# Nanobody design against an archaeal PUA-like domain protein

The target is an archaeal rRNA small subunit methyltransferase F RNA-binding PUA-like domain-containing protein.

Target sequence: MQKLKILNTREIKEISEKIKEQYSCDYDFSEYAVFMNRKNKIYLINKDIGNIKFDKLRIDALGLYFGEVNVGKVRFSIEGSQIIGEIAEKNVLELDDKQSRDWMSGIDLDVKTDMEGFVIVKNKEDFLGCGKVVDSKLLNYVPKTRRV

Starting nanobody, numbered sequentially along the chain: QVQLVESGGGLVQPGGSLRLSCAASGSTFSLNNVGWYRQAPGKQRELVAHIISGSLIGYADSVKGRFTISRDNAKNTVYLQMNSLKPEDTAVYYCNEPLEIVVDDDGIITPGAASWGQGTQVTVSS

Here is the predicted structure of the unmutated complex.
């Protein structure tokens, strides 16, 4: 049994404000209903679906896993990084092709960057999720089920 | 803390109509998650209709096609239009802000309960 908190307008705005602080971009979630589980994971359901049969709705089948709130910051899923990465004005770390393959394999990378903390990871036009830079090491959060 | 206030109940003959209102007292934010519930004497409180994020709407099977939930953004008020009323619709009606949904092992979603107001009595009697 899983409980999902239904976020209200104020709570959604707080998430938008965290994203603005981290990535210098404005994202308002206006096309989504926003839910959060007990582990602070954020799920989006597109409002354009119209009437939803809640008695048959499976959140994992209809909801987009966007990311999670961790110690006051948002750490994106791969899909969340694709949404925010398109508009982010800072904290986007580019990887070359070899680094990208290692990243998608679940490997932490040694990186040369002045960035610290959570970053969106990018290769060419592809956004590959979120990592954390600590002491020139990019920590890998690619989930095991998404690794190649 | 935001309190929700129900109004619009009354006595009506079978086949009649009523419009219930749910408004936030002293609220400074949009009321976009609302459930309408009812409790008949000696029965458990049951969900009748809901609106989530101002646009995701659902109804209990017993009222589908007869009841309509809607939201007026300008008035920050949620309505329950009840048509073709039956004696079995007799109950105290409550509105509440559902703070969470519960997903069971079969993936069925039920909005969670919150604190309750006084409600508004609807009586359908000939």
């Amino acid at each position: 049994m899983q409980k999902l908190k239904i976020l209200n307008t104020r709570e959604i705005k707080e998430i938008s404000e965290k994203i603005k602080e981290q990535y210098s971009c404005d994202y308002d979630f206006s096309e989504y209903a926003v839910f959060m589980n007990r582990k602070n994971k954020i799920y989006l359901i597109n409002k354009d679906i119209g009437n939803i049969k809640f008695d048959k709705l499976r959140i994992d089948a209809l909801g987009l896993y966007f990311g999670e709130v961790n110690v006051g910051k948002v750490r994106f899923s791969i899909e969340g990084s694709q949404i925010i990465g398109e508009i982010a004005e800072k904290n986007v770390l580019e990887l070359d092709d070899k680094q990208s393959r290692d990243w998608m394999s679940g490997i932490d990378l040694d990186v040369k960057t002045d960035m610290e903390g959570f970053v969106i990871v990018k290769n060419k036009e592809d956004f590959l999720g979120c990592g954390k830079v600590v002491d020139s090491k990019l920590l890998n959060y690619v989930p095991k089920t998404r690794r190649v | 803390q935001v309190q929700l206030v129900e109004s619009g109940g009354g006595l009506v003959q079978p086949g009649g109509s009523l419009r219930l209102s749910c408004a936030a007292s002293g609220s400074t934010f949009s009321l976009n998650n609302v459930g309408w519930y009812r409790q008949a004497p000696g029965k458990q409180r049951e969900l009748v209709a809901h609106i989530i994020s101002g646009s995701l709407i659902g109804y209990a099977d017993s009222v589908k096609g007869r009841f309509t939930i809607s939201r007026d953004n300008a008035k920050n008020t949620v309505y329950l239009q009840m048509n073709s009323l039956k004696p079995e619709d007799t109950a105290v009606y409550y509105c509440n802000e559902p703070l969470e949904i519960v997903v069971d092992d079969d993936g069925i979603i039920t909005p969670g309960a919150a604190s309750w107001g006084q409600g508004t009595q609807v009586t359908v009697s000939s």

All structures and outcomes here are computational predictions, not assay results.

## Step 1: Positions 32 and 101

With p.Asn32Leu and p.Ile101Val, predicted binding improves over the starting sequence. In CDR1, Leu32 gives up the asparagine's hydrogen bond to target Thr9 and finds no lasting partner. In CDR3, Val101 keeps the backbone hydrogen bond to target Leu4 and the packing against Ile6 and Phe35, and now also packs against Leu4. The smaller side chain may fit this hydrophobic patch better, although neither substitution is tested alone. Both enter the parent sequence, the best design so far.

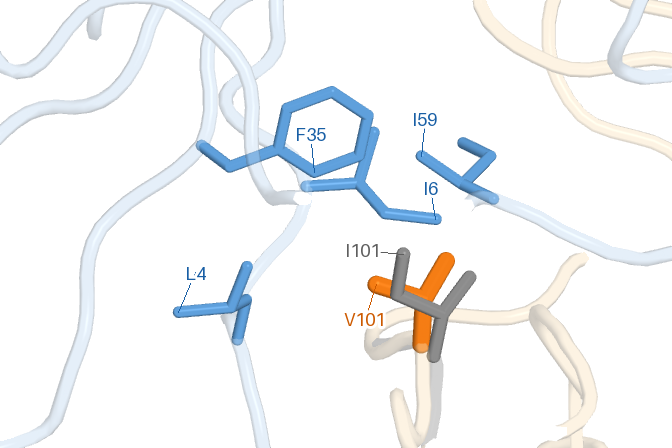
The p.Ile101Val substitution beside target Leu4, Ile6, Phe35 and Ile59, with the old side chain gray, the new one orange and target residues blue. Only one of the repeated predictions is pictured each time, with dashes for its possible hydrogen bonds; some don't hold up in repeat predictions, and the text doesn't count them.

## Step 2: Positions 58 and 102

One would expect the p.Gly58Asn, p.Val102Asp variant to bind much more weakly than the parent sequence. In the parent, CDR2 Gly58 only grazes target Phe54, Asp55 and Leu57, while CDR3 Val102 rests against Met1 and Lys3. Replacing that valine with a charged residue may cost nonpolar packing, but the variant has no reliable modelled placement.

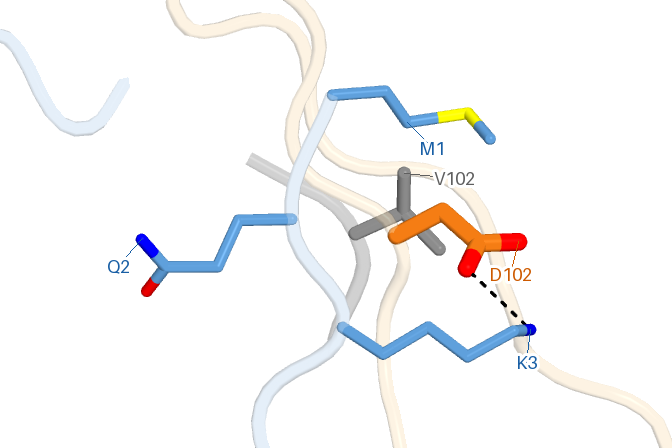
The p.Val102Asp substitution beside target Met1, Gln2 and Lys3.

## Step 3: Positions 32 and 53

Together, p.Leu32Phe and p.Ser53Pro leave the nanobody a far weaker predicted binder. The parent's Leu32 has no stable target contact, whereas its CDR2 Ser53 sits against target Ala33. Proline could distort that loop, or phenylalanine could crowd CDR1; with the binding geometry uncertain, neither can be singled out.

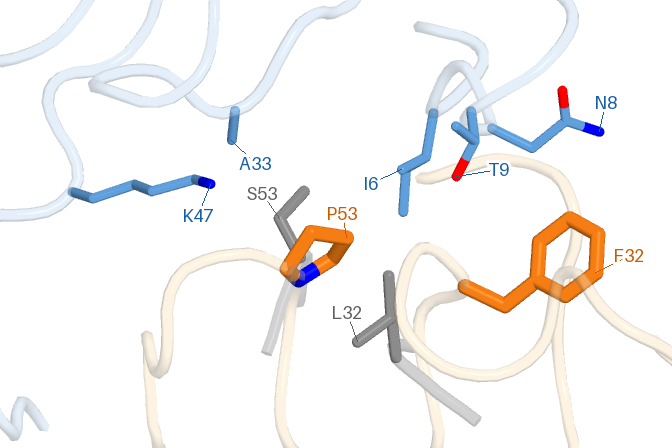
The p.Ser53Pro and p.Leu32Phe substitutions near target Ile6, Thr9 and Ala33.

## Step 4: Positions 57 and 98

With p.Ile57Val and p.Pro98Lys, predicted binding deteriorates sharply. In the parent, CDR2 Ile57 brushes target Gly50, Asn51 and Phe54, and CDR3 Pro98 brushes Ile6. No dependable complex emerges. Lysine may be unsuitable because it removes a backbone constraint and brings charge near a hydrophobic residue.

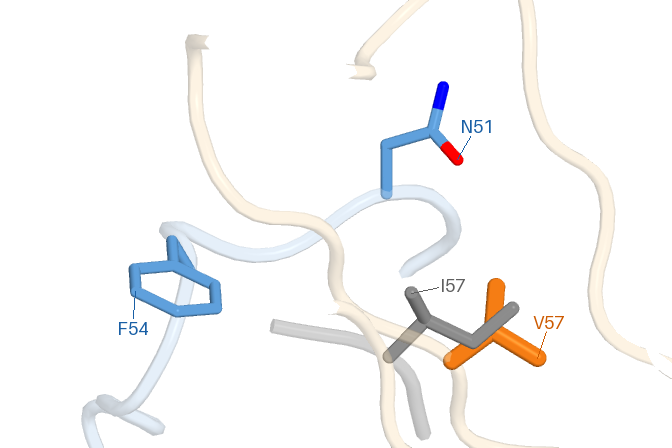
The p.Ile57Val substitution beside target Asn51 and Phe54.

## Step 5: Positions 58 and 99

The p.Gly58Ile, p.Leu99Phe variant is expected to bind more weakly than the parent sequence. The nanobody shifts, and Ile58 packs against target Ile52 and Phe54 as neighboring CDR2 residues also gain contacts. In CDR3, however, Phe99 leans on target Lys5 without the leucine's backbone hydrogen bond to Ile6, and Val101 loses target Phe35. The CDR3 losses plausibly outweigh the CDR2 gains.

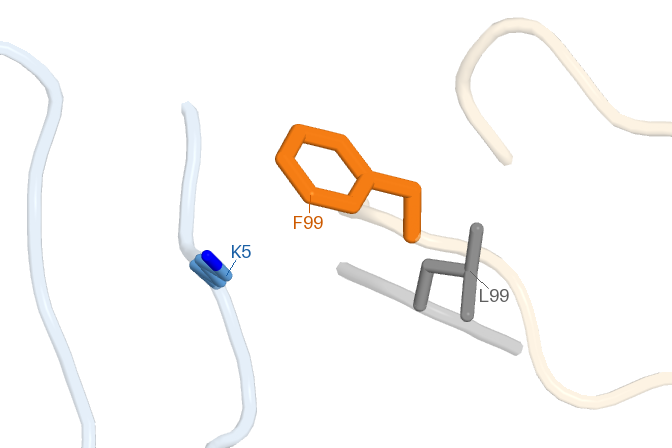
The p.Leu99Phe substitution beside target Lys5.

## Step 6: Positions 55 and 99

Introducing p.Ser55Trp and p.Leu99Trp gives a weaker predicted binder. CDR2 Ser55 lies at the edge of target Lys47 and Asn51, whereas Trp55 spreads across Tyr32, Ala33 and Ile45 to Lys47. Trp99 retains the backbone bond to target Ile6. The nanobody moves and gains CDR1 contacts, but its Ile52 loses target Phe35 and its Leu56 loses target Ile45. The added bulk may displace better-fitting residues.

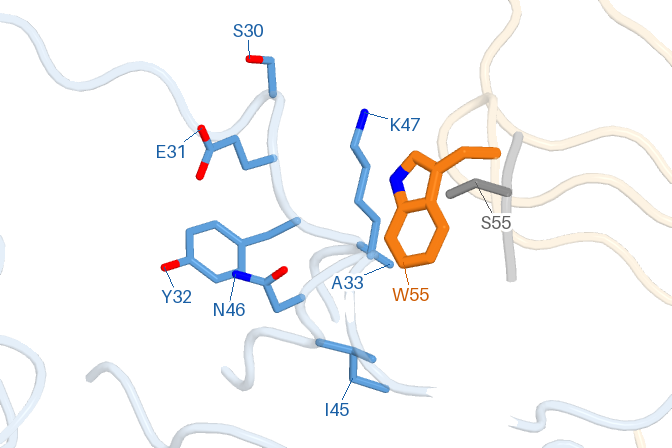
The p.Ser55Trp substitution beside target Tyr32, Ala33, Ile45, Asn46 and Lys47.

## Step 7: Positions 56 and 108

With p.Leu56Ile and p.Ile108Glu, modelled binding deteriorates versus the parent sequence. CDR2 Leu56 nestles against target Ile45, Lys47, Gly50 and Phe54, while isoleucine, branched closer to the backbone, makes only glancing contact. In CDR3, Glu108 loses the isoleucine's packing against target Phe54. New CDR1 contacts with target Thr9 apparently cannot offset these hydrophobic losses.

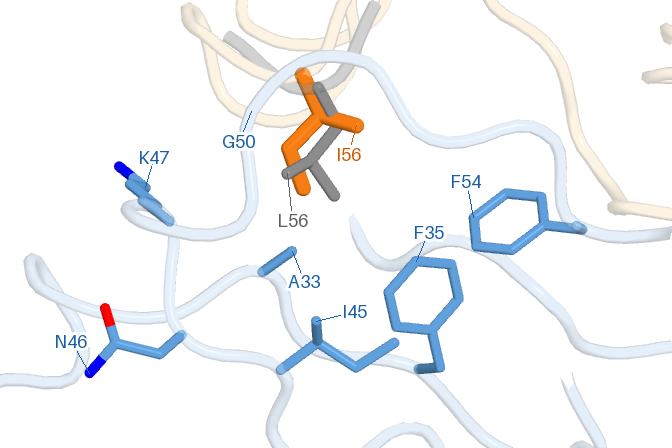
The p.Leu56Ile substitution among target Ala33, Ile45, Lys47, Gly50 and Phe54.

## Step 8: Positions 32 and 56

One would expect p.Leu32Tyr with p.Leu56Glu to bind far less tightly than the parent sequence. The variant cannot be placed with confidence. Glutamate would put charge where nanobody Leu56 meets target Ile45 and Phe54, probably a poor exchange despite nearby Lys47. Tyrosine replaces a leucine with no regular target partner, and its share is unknown.

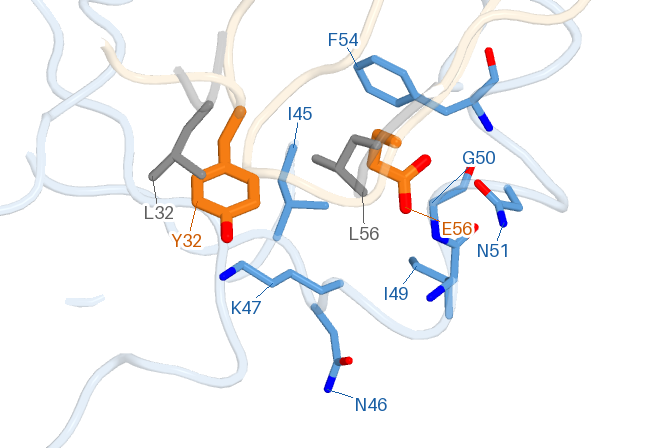
The p.Leu56Glu and p.Leu32Tyr variant overlaid on the parent's pose, with target Ile45, Lys47, Gly50 and Phe54.

## Step 9: Positions 55 and 101

The pair p.Ser55Thr and p.Val101Pro leaves a much weaker predicted binder, with no trustworthy geometry. Threonine adds only a methyl group at a marginal contact. Proline replaces the valine that packs against target Leu4, Ile6 and Phe35, and its lack of an amide hydrogen could disrupt backbone pairing with Leu4. That makes it the likelier cause.

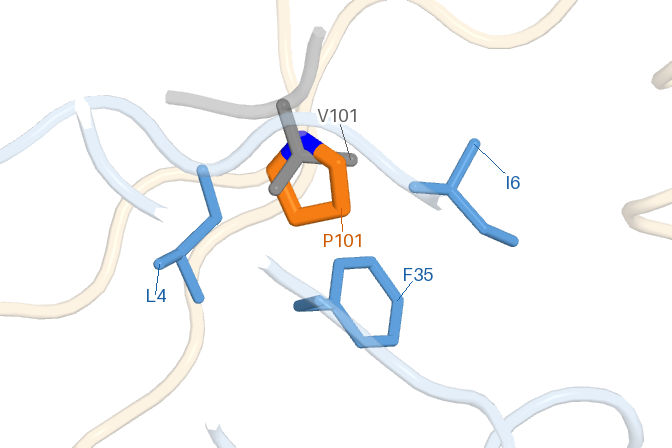
The p.Val101Pro substitution beside target Leu4, Ile6 and Phe35.

## Step 10: Positions 56 and 102

With p.Leu56Pro and p.Val102Thr, computed binding falls steeply, and the arrangement of the complex is uncertain. Proline probably cannot match the leucine's reach toward target Ile45 and Phe54. Threonine keeps the valine's shape but brings a hydroxyl near target Met1 and Lys3. Either change could weaken packing.

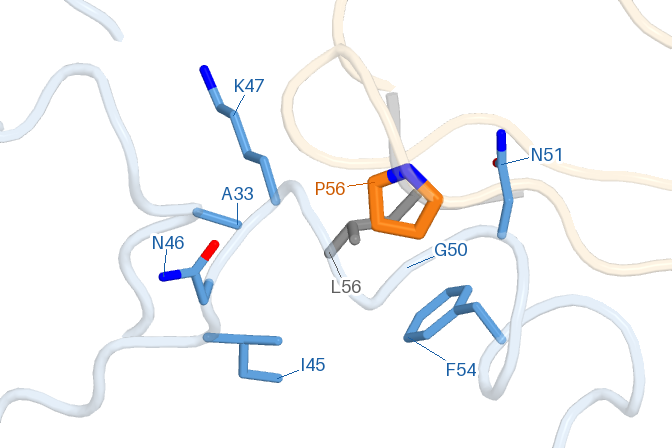
The p.Leu56Pro variant overlaid on the parent's pose, with target Ile45, Lys47, Gly50 and Phe54.

## Step 11: Positions 55 and 102

The p.Ser55Ala, p.Val102Asp variant is expected to bind more weakly than the parent sequence. Ala55 only skims target Lys47. Asp102 keeps the valine's contacts with target Met1 and Lys3 and adds a salt bridge to Lys3. However, the nanobody repositions, gaining contacts around CDR1 while its Leu56 loses target Ile45. A new salt bridge need not mean a better interface.

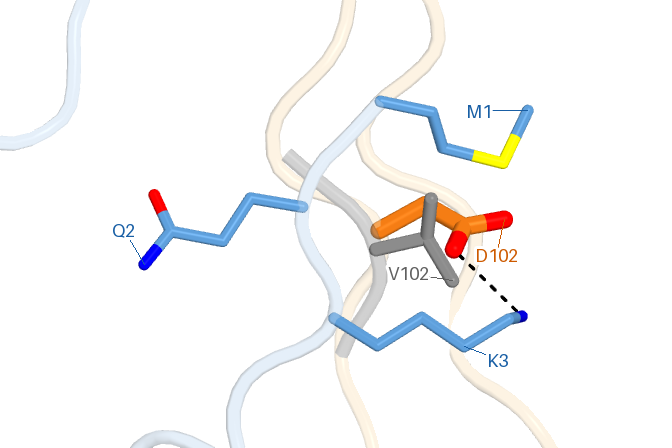
The p.Val102Asp substitution with target Met1, Gln2 and Lys3.

## Step 12: Positions 98 and 102

Combining p.Pro98Glu and p.Val102Phe makes a far weaker predicted binder, without a credible placement. The substitutions flank the CDR3 stretch that pairs with target Leu4 and Ile6. Glutamate may loosen the backbone near Ile6, and phenylalanine may be too large for the valine's place against target Met1 and Lys3.

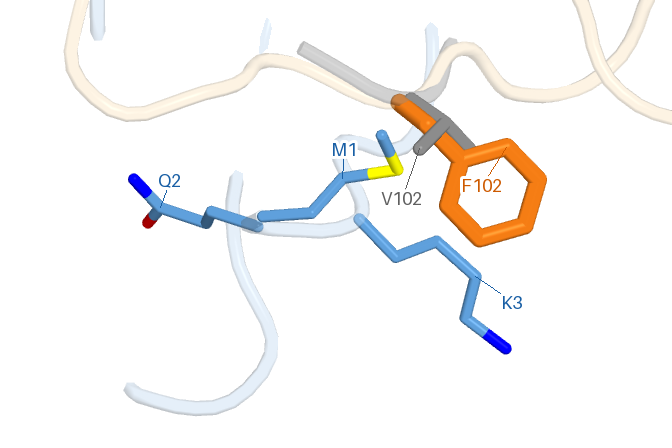
The p.Val102Phe substitution beside target Met1, Gln2 and Lys3.

## Step 13: Positions 56 and 100

With p.Leu56Met and p.Glu100Leu, predicted binding deteriorates greatly, and no convincing complex forms in the model. Methionine is hydrophobic but more flexible than the leucine seated by target Ile45. CDR3 Glu100 only lightly contacts target Lys3 to Ile6 in the parent, yet its charge may complement Lys3 and Lys5. The contacts do not explain so large a drop.

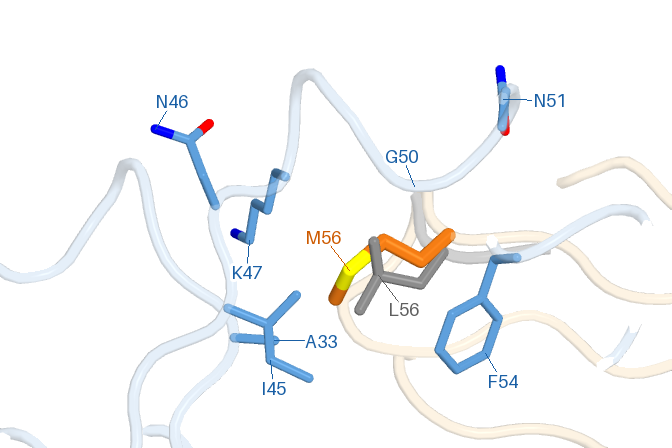
The p.Leu56Met variant overlaid on the parent's pose, with target Ile45, Lys47, Gly50 and Phe54.

## Step 14: Positions 55 and 58

One would expect the p.Ser55Ala, p.Gly58Asn variant to bind much more tightly than the parent sequence. Ala55 now packs against target Lys47, and Asn58 hydrogen-bonds to the backbone of target Asp55, which glycine only grazed. Nanobody Leu56 gains target Phe35, and Val103 gains target Gln2 and Leu4, suggesting that both loops seat better. Both substitutions join the parent sequence.

Each previously appeared alongside p.Val102Asp, so the aspartate is the probable liability in steps 2 and 11.

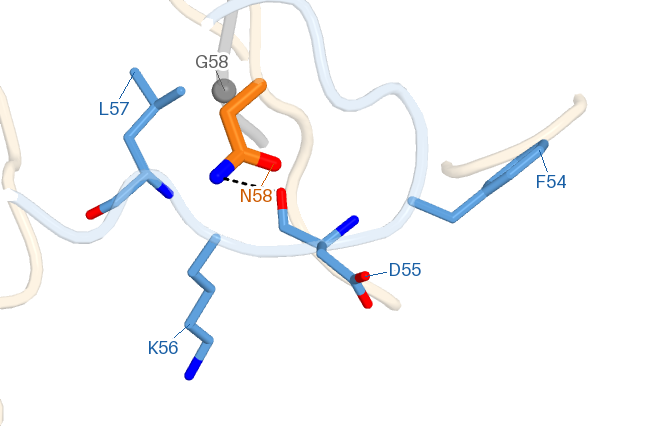
The p.Gly58Asn substitution beside target Phe54, Asp55, Lys56 and Leu57.

## Step 15: Positions 58 and 98

Together, p.Asn58Gly and p.Pro98Ile leave a far weaker predicted binder than the new parent sequence. Ile98 packs against target Ile6 as proline does, but Gly58 loses the hydrogen bond to target Asp55. Nanobody Leu56 also loses target Phe35 and Ile45, and Val103 its packing against target Gln2. This fits an anchoring role for Asn58, although losing the proline may contribute.

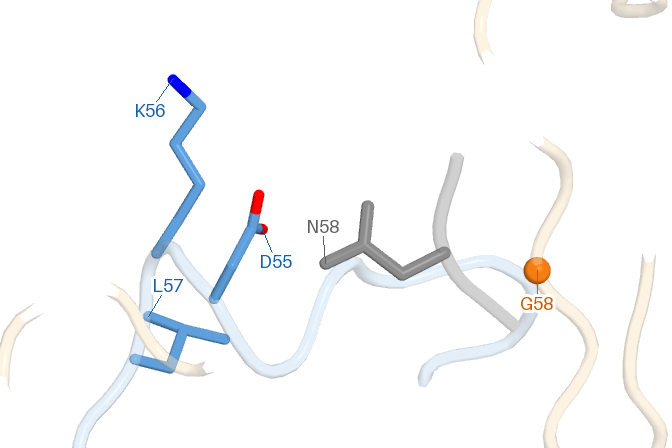
The p.Asn58Gly substitution beside target Asp55, Lys56 and Leu57.

## Step 16: Positions 32 and 53

With p.Leu32Phe and p.Ser53Arg, predicted binding deteriorates sharply, and the placement is unreliable. Arginine may be too large for the serine's site against target Ala33. Nanobody Leu32 has no persistent target contact, yet every variant with an aromatic residue there fares badly, always with a second substitution that could be responsible.

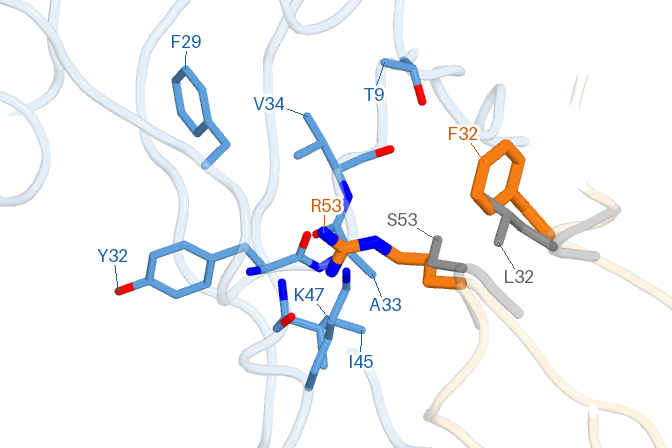
The p.Ser53Arg and p.Leu32Phe variant overlaid on the parent's pose, with target Thr9, Tyr32, Ala33 and Lys47.

## What the predictions favor

The best design comes from step 14 and carries p.Asn32Leu, p.Ser55Ala, p.Gly58Asn and p.Ile101Val. It is predicted to bind far better than the start, with moderate confidence in the modelled interface.

Final sequence: QVQLVESGGGLVQPGGSLRLSCAASGSTFSLLNVGWYRQAPGKQRELVAHIISGALINYADSVKGRFTISRDNAKNTVYLQMNSLKPEDTAVYYCNEPLEVVVDDDGIITPGAASWGQGTQVTVSS

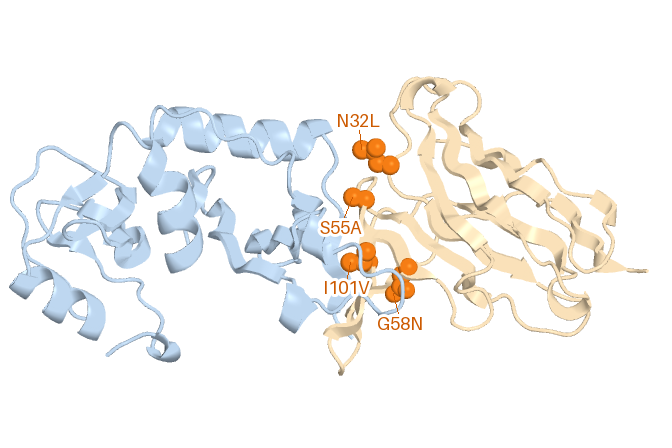
The final complex, with the target pale blue, the nanobody pale orange and side chains that differ from the start shown as orange spheres.

The predictions favor a CDR3 that pairs along the target's N-terminal strand, with backbone bonds from nanobody Leu99, Val101 and Val103 to target Ile6, Leu4 and Gln2, respectively. Compact hydrophobic side chains suit positions 101 to 103, Pro98 rests on target Ile6, and acidic Glu100 complements target Lys3. Further along, nanobody Gly107 and Ile109 pair with the backbone of target Ile59 and Leu57.

In CDR2, they favor Ile52 and Leu56 against the hydrophobic surface around target Phe35, small residues at 53 and 55, and asparagine at 58 to reach the backbone of target Asp55.

With the caution that substitutions always come in pairs, the predictions argue against replacing nanobody Leu56, Pro98 or Val102, adding proline at 53 or 101, and placing aromatic bulk at 32, 55 or 99. Extra contacts appear to help only when the existing CDR2 packing and CDR3 pairing survive.